Biochemist: The target is a DUF2470 domain-containing protein from an Acidobacteriota bacterium, possibly just one domain of it: MTDFEDRIRRMAREAMVELGRDGVEIADVVEPPGADYCVISFTDENVRPIEIPKPLGAGESQELDEIRRALQYRFGT

The starting binder is a nanobody: QVQLQESGGGLVQAGGSLRLSCAASGSTLSDYNVGWYRQAPGKQRELVAVIMRGITFYADSVKGRFTISRDNAKNTVYLQMDSLRPEDTAVYYCNAYRDGYYGEDYWGQGTQVTVSS

Here is the predicted structure of the unmutated complex.
């Protein structure tokens, strides 16, 4: 697991806790080669994977904002 | 708007194979993540496989037996099901989705797969 993947996993776990969805466990973070996104998969096989956009040149603050936003749209009430 | 139509279901003996198709109209399916789900009577709908840009995901129960693929020229996604077992018996549904502010979620009507011993 790369430093990027570790960072994304930690941010996503924190975002899921903020959403009250800490029961939805993250299985994997995948960064396809050359992609402008990463993919988060979940240990519950019935929860489909999600693409997280990552604009070129994005910093860690922007990554966190994208993760929160994407997870909010998927899991928010 | 995307409209999805599944086909290719039927009755097959255990150990046999089927190929399911999910054909789309109204939009280009390559812009979407596409999943196959299944639901047996009295059970919860479960995710079987997902094809995304450059990556695929499979439920553990079907790994090595099922293959999801995409034919962009035909605007169609396939589920090749090999080594079928009676527990694969279910209605199979195609789902096209994408997340984000303009998130979309479309479902087909389903196709029945019955695996006899």
């Amino acid at each position: 697991m790369t430093d990027f993947e570790d960072r994304i996993r930690r941010m996503a776990r924190e975002a899921m806790v903020e959403l009250g969805r800490d029961g939805v466990e993250i299985a994997d973070v995948v960064e396809p080669p050359g992609a402008d996104y990463c993919v988060i998969s979940f240990t519950d096989e019935n929860v489909r994977p999600i693409e997280i956009p990552k604009p070129l040149g994005a910093g860690e603050s922007q990554e966190l904002d994208e993760i929160r936003r994407a997870l909010q749209y998927r899991f928010g009430t | 708007q995307v409209q999805l139509q599944e086909s290719g279901g039927g009755l097959v003996q255990a150990g046999g194979s089927l190929r399911l198709s999910c054909a789309a109209s109204g939009s280009t399916l390559s812009d979407y993540n596409v999943g196959w789900y299944r639901q047996a009577p009295g059970k919860q709908r479960e995710l079987v496989a997902v094809i995304m840009r450059g990556i695929t995901f499979y439920a553990d129960s079907v790994k090595g037996r099922f293959t999801i693929s995409r034919d962009n020229a035909k605007n169609t996604v396939y589920l090749q099901m090999d080594s079928l077992r009676p527990e694969d018996t279910a209605v199979y549904y195609c789902n096209a989705y994408r997340d984000g502010y303009y998130g979309e979620d479309y479902w087909g009507q389903g196709t029945q797969v019955t695996v006899s011993s």

Where do they meet?

Structural biologist: The site spans target strands carrying Tyr37, Val39 and Glu51, a loop from Glu45 to Pro49 that includes Arg48, and a helix bearing Tyr73 and Arg74. The binder's CDR2 covers the strands, its framework meets the loop, and CDR3 reaches both loop and helix. Numbering is sequential along each chain, with no antibody scheme. All structures and binding effects here are predicted, and none is an experimental finding.

Biochemist: Call the best design so far the template. What does the mutation N33K do to our starting one?

Structural biologist: Computed binding goes down. Binder Asn33, in CDR1, only grazes target Glu51. Lysine might seem a natural partner for that acid, but this candidate cannot be placed reliably on the target, so the contacts offer no explanation.

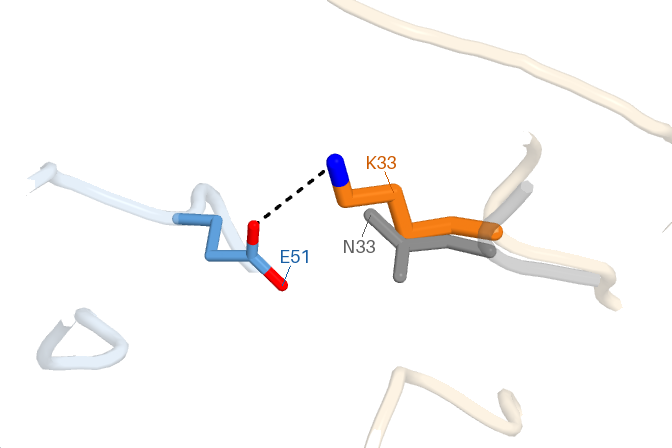
N33K beside target Glu51, with the old side chain gray, the new one orange and target residues blue. Dashes in these pictures mark polar contacts in a single prediction; the text counts only contacts that most of the models share.

Biochemist: How about F57W+D105P?

Structural biologist: Computed binding drops sharply, with no dependable bound arrangement. In the template, binder Phe57 rests on target Val39, Ser41 and Pro49, while binder Asp105 forms a salt bridge with target Arg48. Tryptophan adds bulk, and proline removes a charge and constrains the CDR3 backbone. This pair alone cannot tell us which matters.

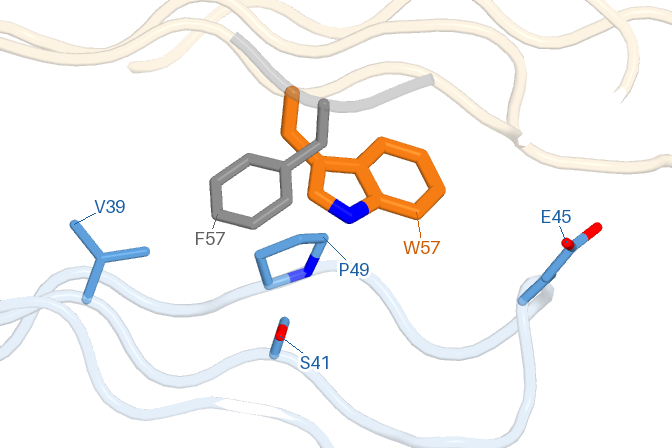
F57W with target Val39, Ser41, Glu45 and Pro49.

Biochemist: And Y97F+Y101S, both in CDR3?

Structural biologist: Computed binding holds about level, so the template stays. Binder Phe97 still lies against target Arg48 but lacks the hydroxyl to bond with the target's Pro49 backbone. Binder Ser101 gives up tyrosine's contact with target Tyr73. Among other shifts, binder Asp99 switches its salt bridge from target Arg74 to Arg48, so gains may offset losses.

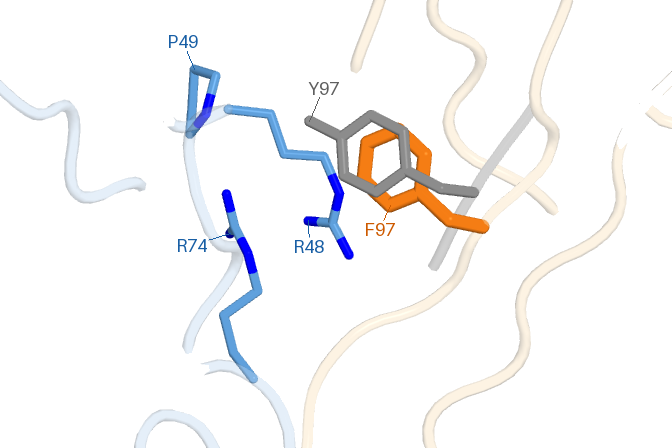
Y97F with target Arg48, Pro49 and Arg74.

Biochemist: What happens with M52E in CDR2?

Structural biologist: There is a large fall in computed binding. Binder Met52 nestles against target Val39, Pro49 and Glu51. The candidate has no trustworthy placement, but a carboxylate probably suits neither those nonpolar neighbors nor the nearby acid.

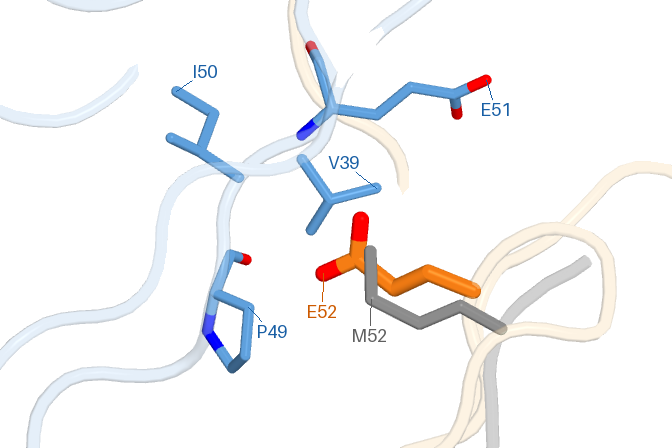
M52E with target Val39, Pro49, Ile50 and Glu51.

Biochemist: What does F57W do alone?

Structural biologist: It leaves computed binding about the same and is not kept. Binder Trp57 retains target Pro49 and trades Val39 and Ser41 for Glu45, while binder Ile55 moves from target Val30 to Val39. Since the larger ring is tolerated, the earlier drop likely comes from D105P or from the combination.

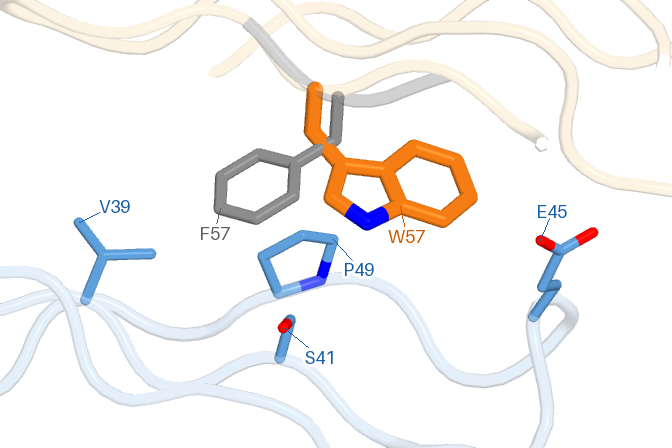
F57W among target Val39, Ser41, Glu45 and Pro49.

Biochemist: How does N95D fare, at the base of CDR3?

Structural biologist: Computed binding goes up, and this candidate becomes the template. Binder Asn95 hydrogen-bonds to target Arg48, and aspartate turns that link into a salt bridge. In this setting, the gain plausibly comes from adding a complementary charge with almost no change in shape.

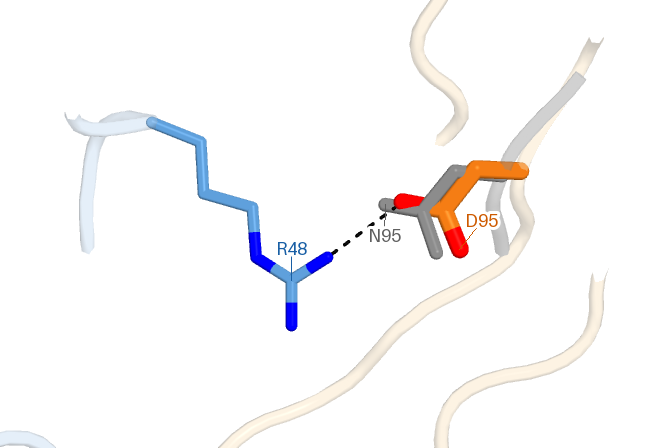
N95D beside target Arg48.

Biochemist: With that in place, what about A59D+D105G?

Structural biologist: Computed binding goes far down. Binder Ala59 just brushes target Glu45, so aspartate there could be repelled, while glycine at binder position 105 removes an acid paired with target Arg48 and may loosen CDR3. No reliable complex emerges, and neither mutation can be singled out.

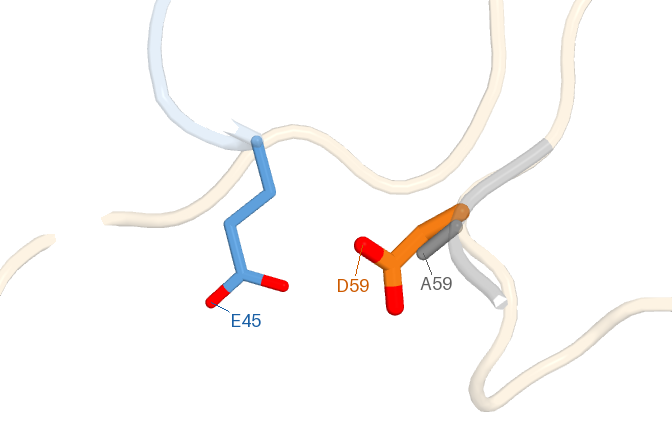
A59D beside target Glu45.

Biochemist: And the single mutation D105K?

Structural biologist: That lowers computed binding. Binder Lys105 still touches target Arg48, but two positive charges now sit together in place of a salt bridge. The binder also loses its Val50 and Tyr97 contacts with target Pro49, and its Tyr101 contact with target Tyr73. Repulsion probably unsettles the surrounding interface.

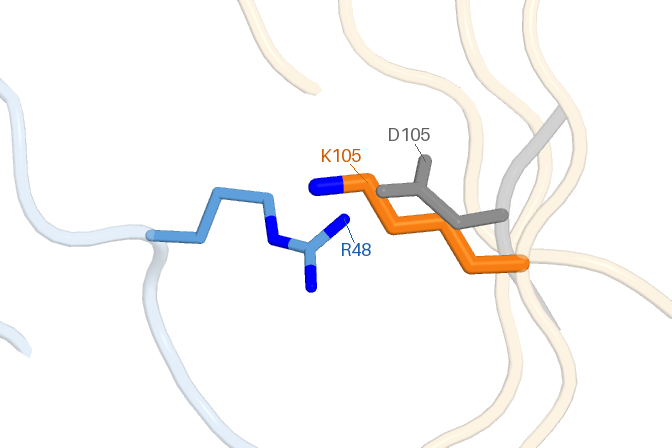
D105K beside target Arg48.

Biochemist: What comes of D99T, also in CDR3?

Structural biologist: Computed binding declines. Binder Asp99 lies against target Ile50 and pairs with Arg74 on the target's helix, whereas threonine only skims target Glu51. New contacts, from binder Gly100 to target Glu51 and binder Tyr102 to target Tyr73, apparently cannot make up for the lost charge pair and packing.

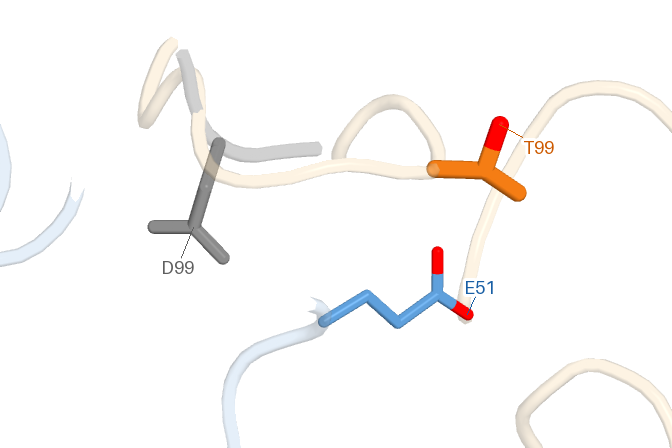
D99T near target Glu51, with the old binder laid onto the new pose.

Biochemist: What is the result for R53K+Y97W?

Structural biologist: Computed binding rises, and both mutations join N95D in the template. Binder Lys53 keeps the packing and backbone hydrogen bond with target Tyr37 but loses arginine's salt bridge to target Glu51. Binder Trp97 stays against target Arg48 without tyrosine's bond to target Pro49. Those losses do not explain a gain. The broader ring may cover the target's arginine better, but neither mutation is tested alone.

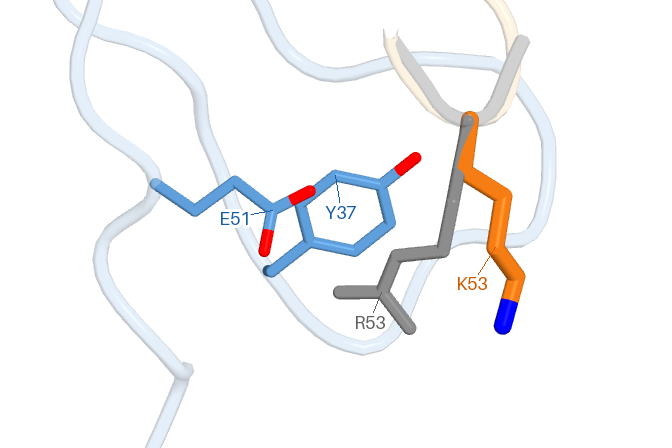
R53K with target Tyr37 and Glu51.

Biochemist: How does A59R compare with that template?

Structural biologist: It raises computed binding and is carried forward. Where binder Ala59 hardly reaches target Glu45, arginine lies along it, forms a salt bridge with it and hydrogen-bonds to target Asn46. Binder Leu47 loses its contact with that glutamate, but a long, positive side chain seems well matched to this acidic end of the loop.

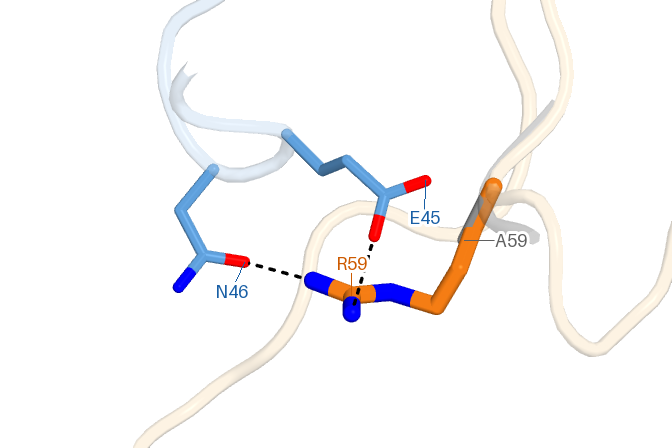
A59R with target Glu45 and Asn46.

Biochemist: What about Y102D in CDR3?

Structural biologist: Computed binding is essentially unchanged, and so is the template. Neither tyrosine nor aspartate at binder position 102 holds a lasting contact with the target, which may be why such different chemistry is tolerated.

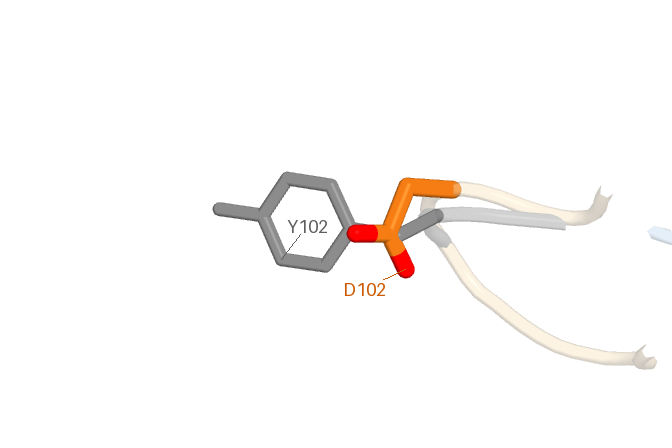
Y102D, with no target residue close enough to be drawn.

Biochemist: Back in CDR2, what does M52Y do?

Structural biologist: Computed binding goes down. In this template, binder Met52 touches target Val39 and Glu51. Tyrosine hydrogen-bonds to that glutamate and meets target Tyr37, but leaves the valine. Taken with M52E, this suggests that the spot prefers a flexible, nonpolar side chain, and that an added hydrogen bond need not repay a poorer fit.

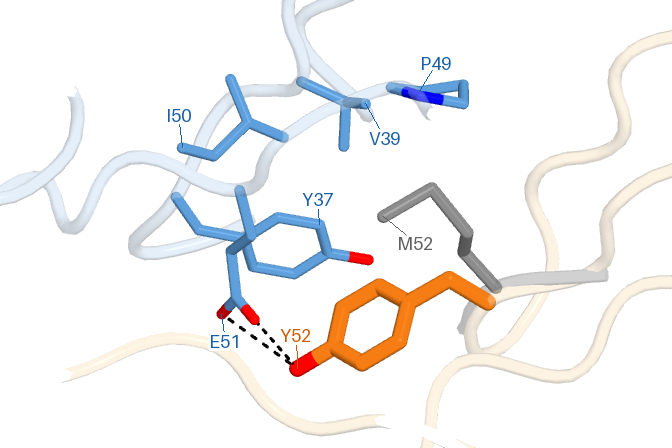
M52Y with target Tyr37, Val39, Pro49, Ile50 and Glu51.

Biochemist: And nearby, I55V?

Structural biologist: Computed binding hardly moves, so isoleucine stays. Binder Ile55 leans on target Val30, while the shorter valine makes only glancing contact with target Val30 and Val39. That bit of packing appears to contribute little.

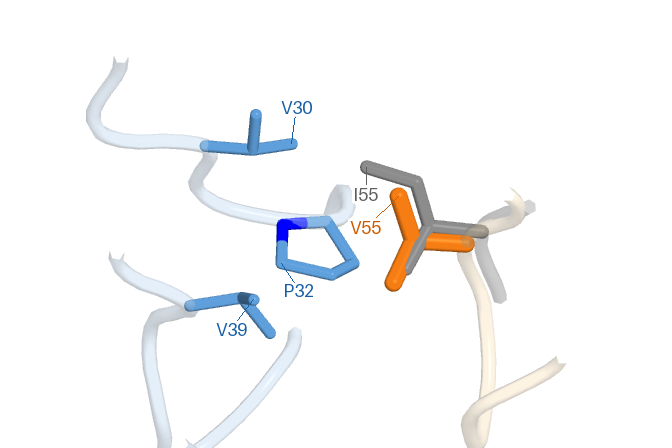
I55V with target Val30, Pro32 and Val39.

Biochemist: What if D95N restores the starting residue?

Structural biologist: Computed binding stays about the same, and the template keeps Asp95. The salt bridge to target Arg48 reverts to a hydrogen bond. The charge that helps earlier thus seems less important once the binder carries Lys53, Arg59 and Trp97, though the contacts do not show why.

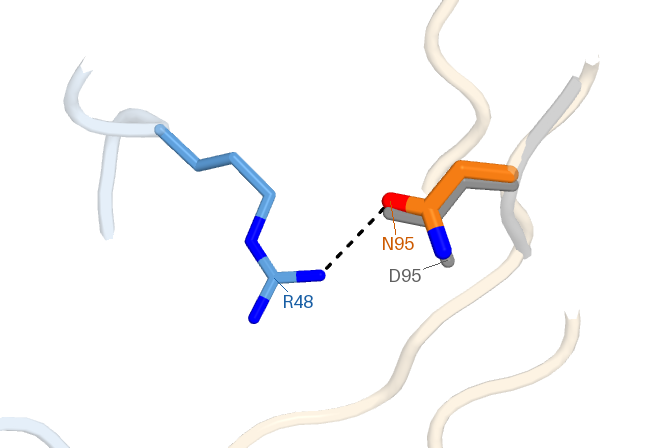
D95N beside target Arg48.

Biochemist: How does the candidate with R59P+D99T do?

Structural biologist: Its computed binding is lower. Binder Pro59 still touches target Glu45 but loses the salt bridge and the hydrogen bond to target Asn46. Binder Thr99 leaves target Ile50 and Arg74 for Tyr37, Glu51 and Pro53. Each mutation removes a charge pair, and since D99T alone hurts an earlier template, proline's share is uncertain.

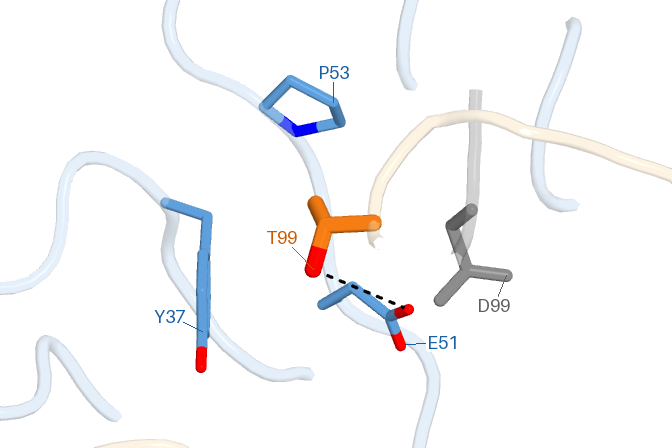
D99T with target Tyr37, Glu51 and Pro53, the old binder laid onto the new pose.

Biochemist: What follows from F57D?

Structural biologist: Computed binding falls. Binder Phe57 spans target Val39, Ser41 and Pro49, while aspartate finds no steady partner. The binder's own Tyr37, in the framework, also loses touch with target Arg48. Given that tryptophan is tolerated, this patch probably wants a broad, nonpolar face.

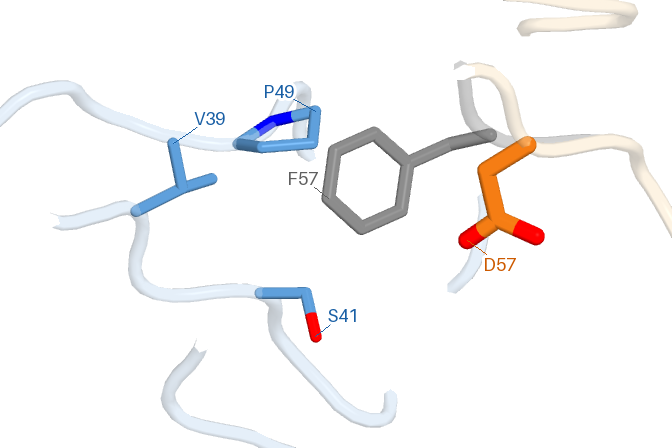
F57D with target Val39, Ser41 and Pro49.

Biochemist: And K53R+G54A?

Structural biologist: There is no clear change in computed binding, and neither is kept. Binder Arg53 regains the salt bridge with target Glu51 and still rests on target Tyr37, but the backbone hydrogen bond there is lost. Binder Ala54 settles against target Pro32, which glycine only grazes. These exchanges may cancel out.

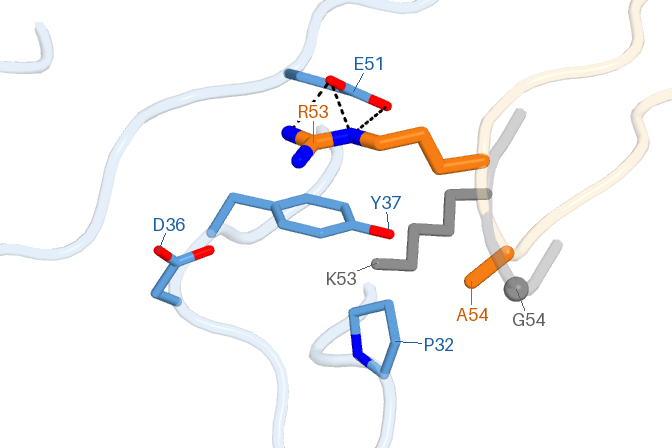
K53R+G54A with target Pro32, Asp36, Tyr37 and Glu51.

Biochemist: What does W97I give?

Structural biologist: It sends computed binding down. Binder Ile97 still touches target Arg48, but the neighbors rearrange: binder Asp105 loses its salt bridge to that arginine, and binder Tyr37 swaps packing for a hydrogen bond to it. A flat aromatic ring may hold the arginine in position better than a branched aliphatic chain can.

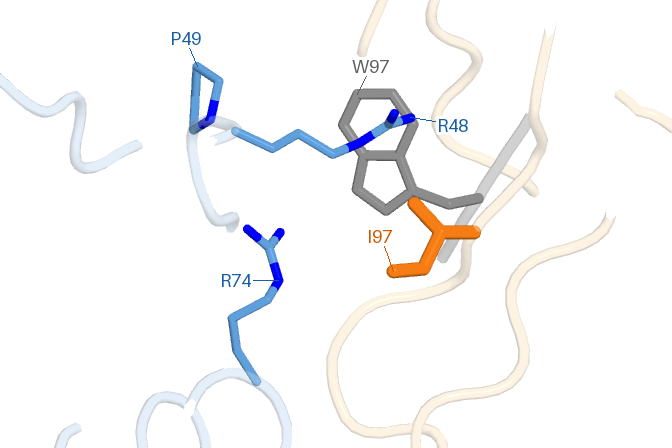
W97I with target Arg48, Pro49 and Arg74.

Biochemist: Which design comes out best overall?

Structural biologist: The one carrying R53K+A59R+N95D+Y97W. Its computed binding is far above the start's, although confidence in the predicted interface is only moderate. Its sequence is: QVQLQESGGGLVQAGGSLRLSCAASGSTLSDYNVGWYRQAPGKQRELVAVIMKGITFYRDSVKGRFTISRDNAKNTVYLQMDSLRPEDTAVYYCDAWRDGYYGEDYWGQGTQVTVSS

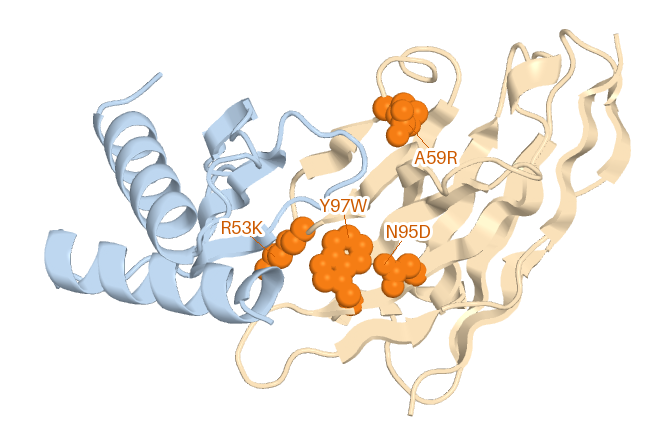
The whole final complex, target pale blue and binder pale orange, with side chains that differ from the start as orange spheres.

Biochemist: So what does this target want from a binder?

Structural biologist: The predictions favor surrounding target Arg48 with an aromatic ring at binder position 97 and an acid at 105, with another acid at 95 helping in some settings. They also favor binder Arg59 facing target Glu45 and Asn46, and binder Asp99 facing target Arg74. Over the target's Val39 and Pro49 patch, they prefer flexible, nonpolar methionine at binder position 52 and an aromatic residue at 57. Binder positions 55 and 102 look more forgiving.

In the binder, the predictions argue against acids at 52 or 57, tyrosine at 52, lysine at 33, isoleucine at 97, and giving up the negative charge at 99 or 105.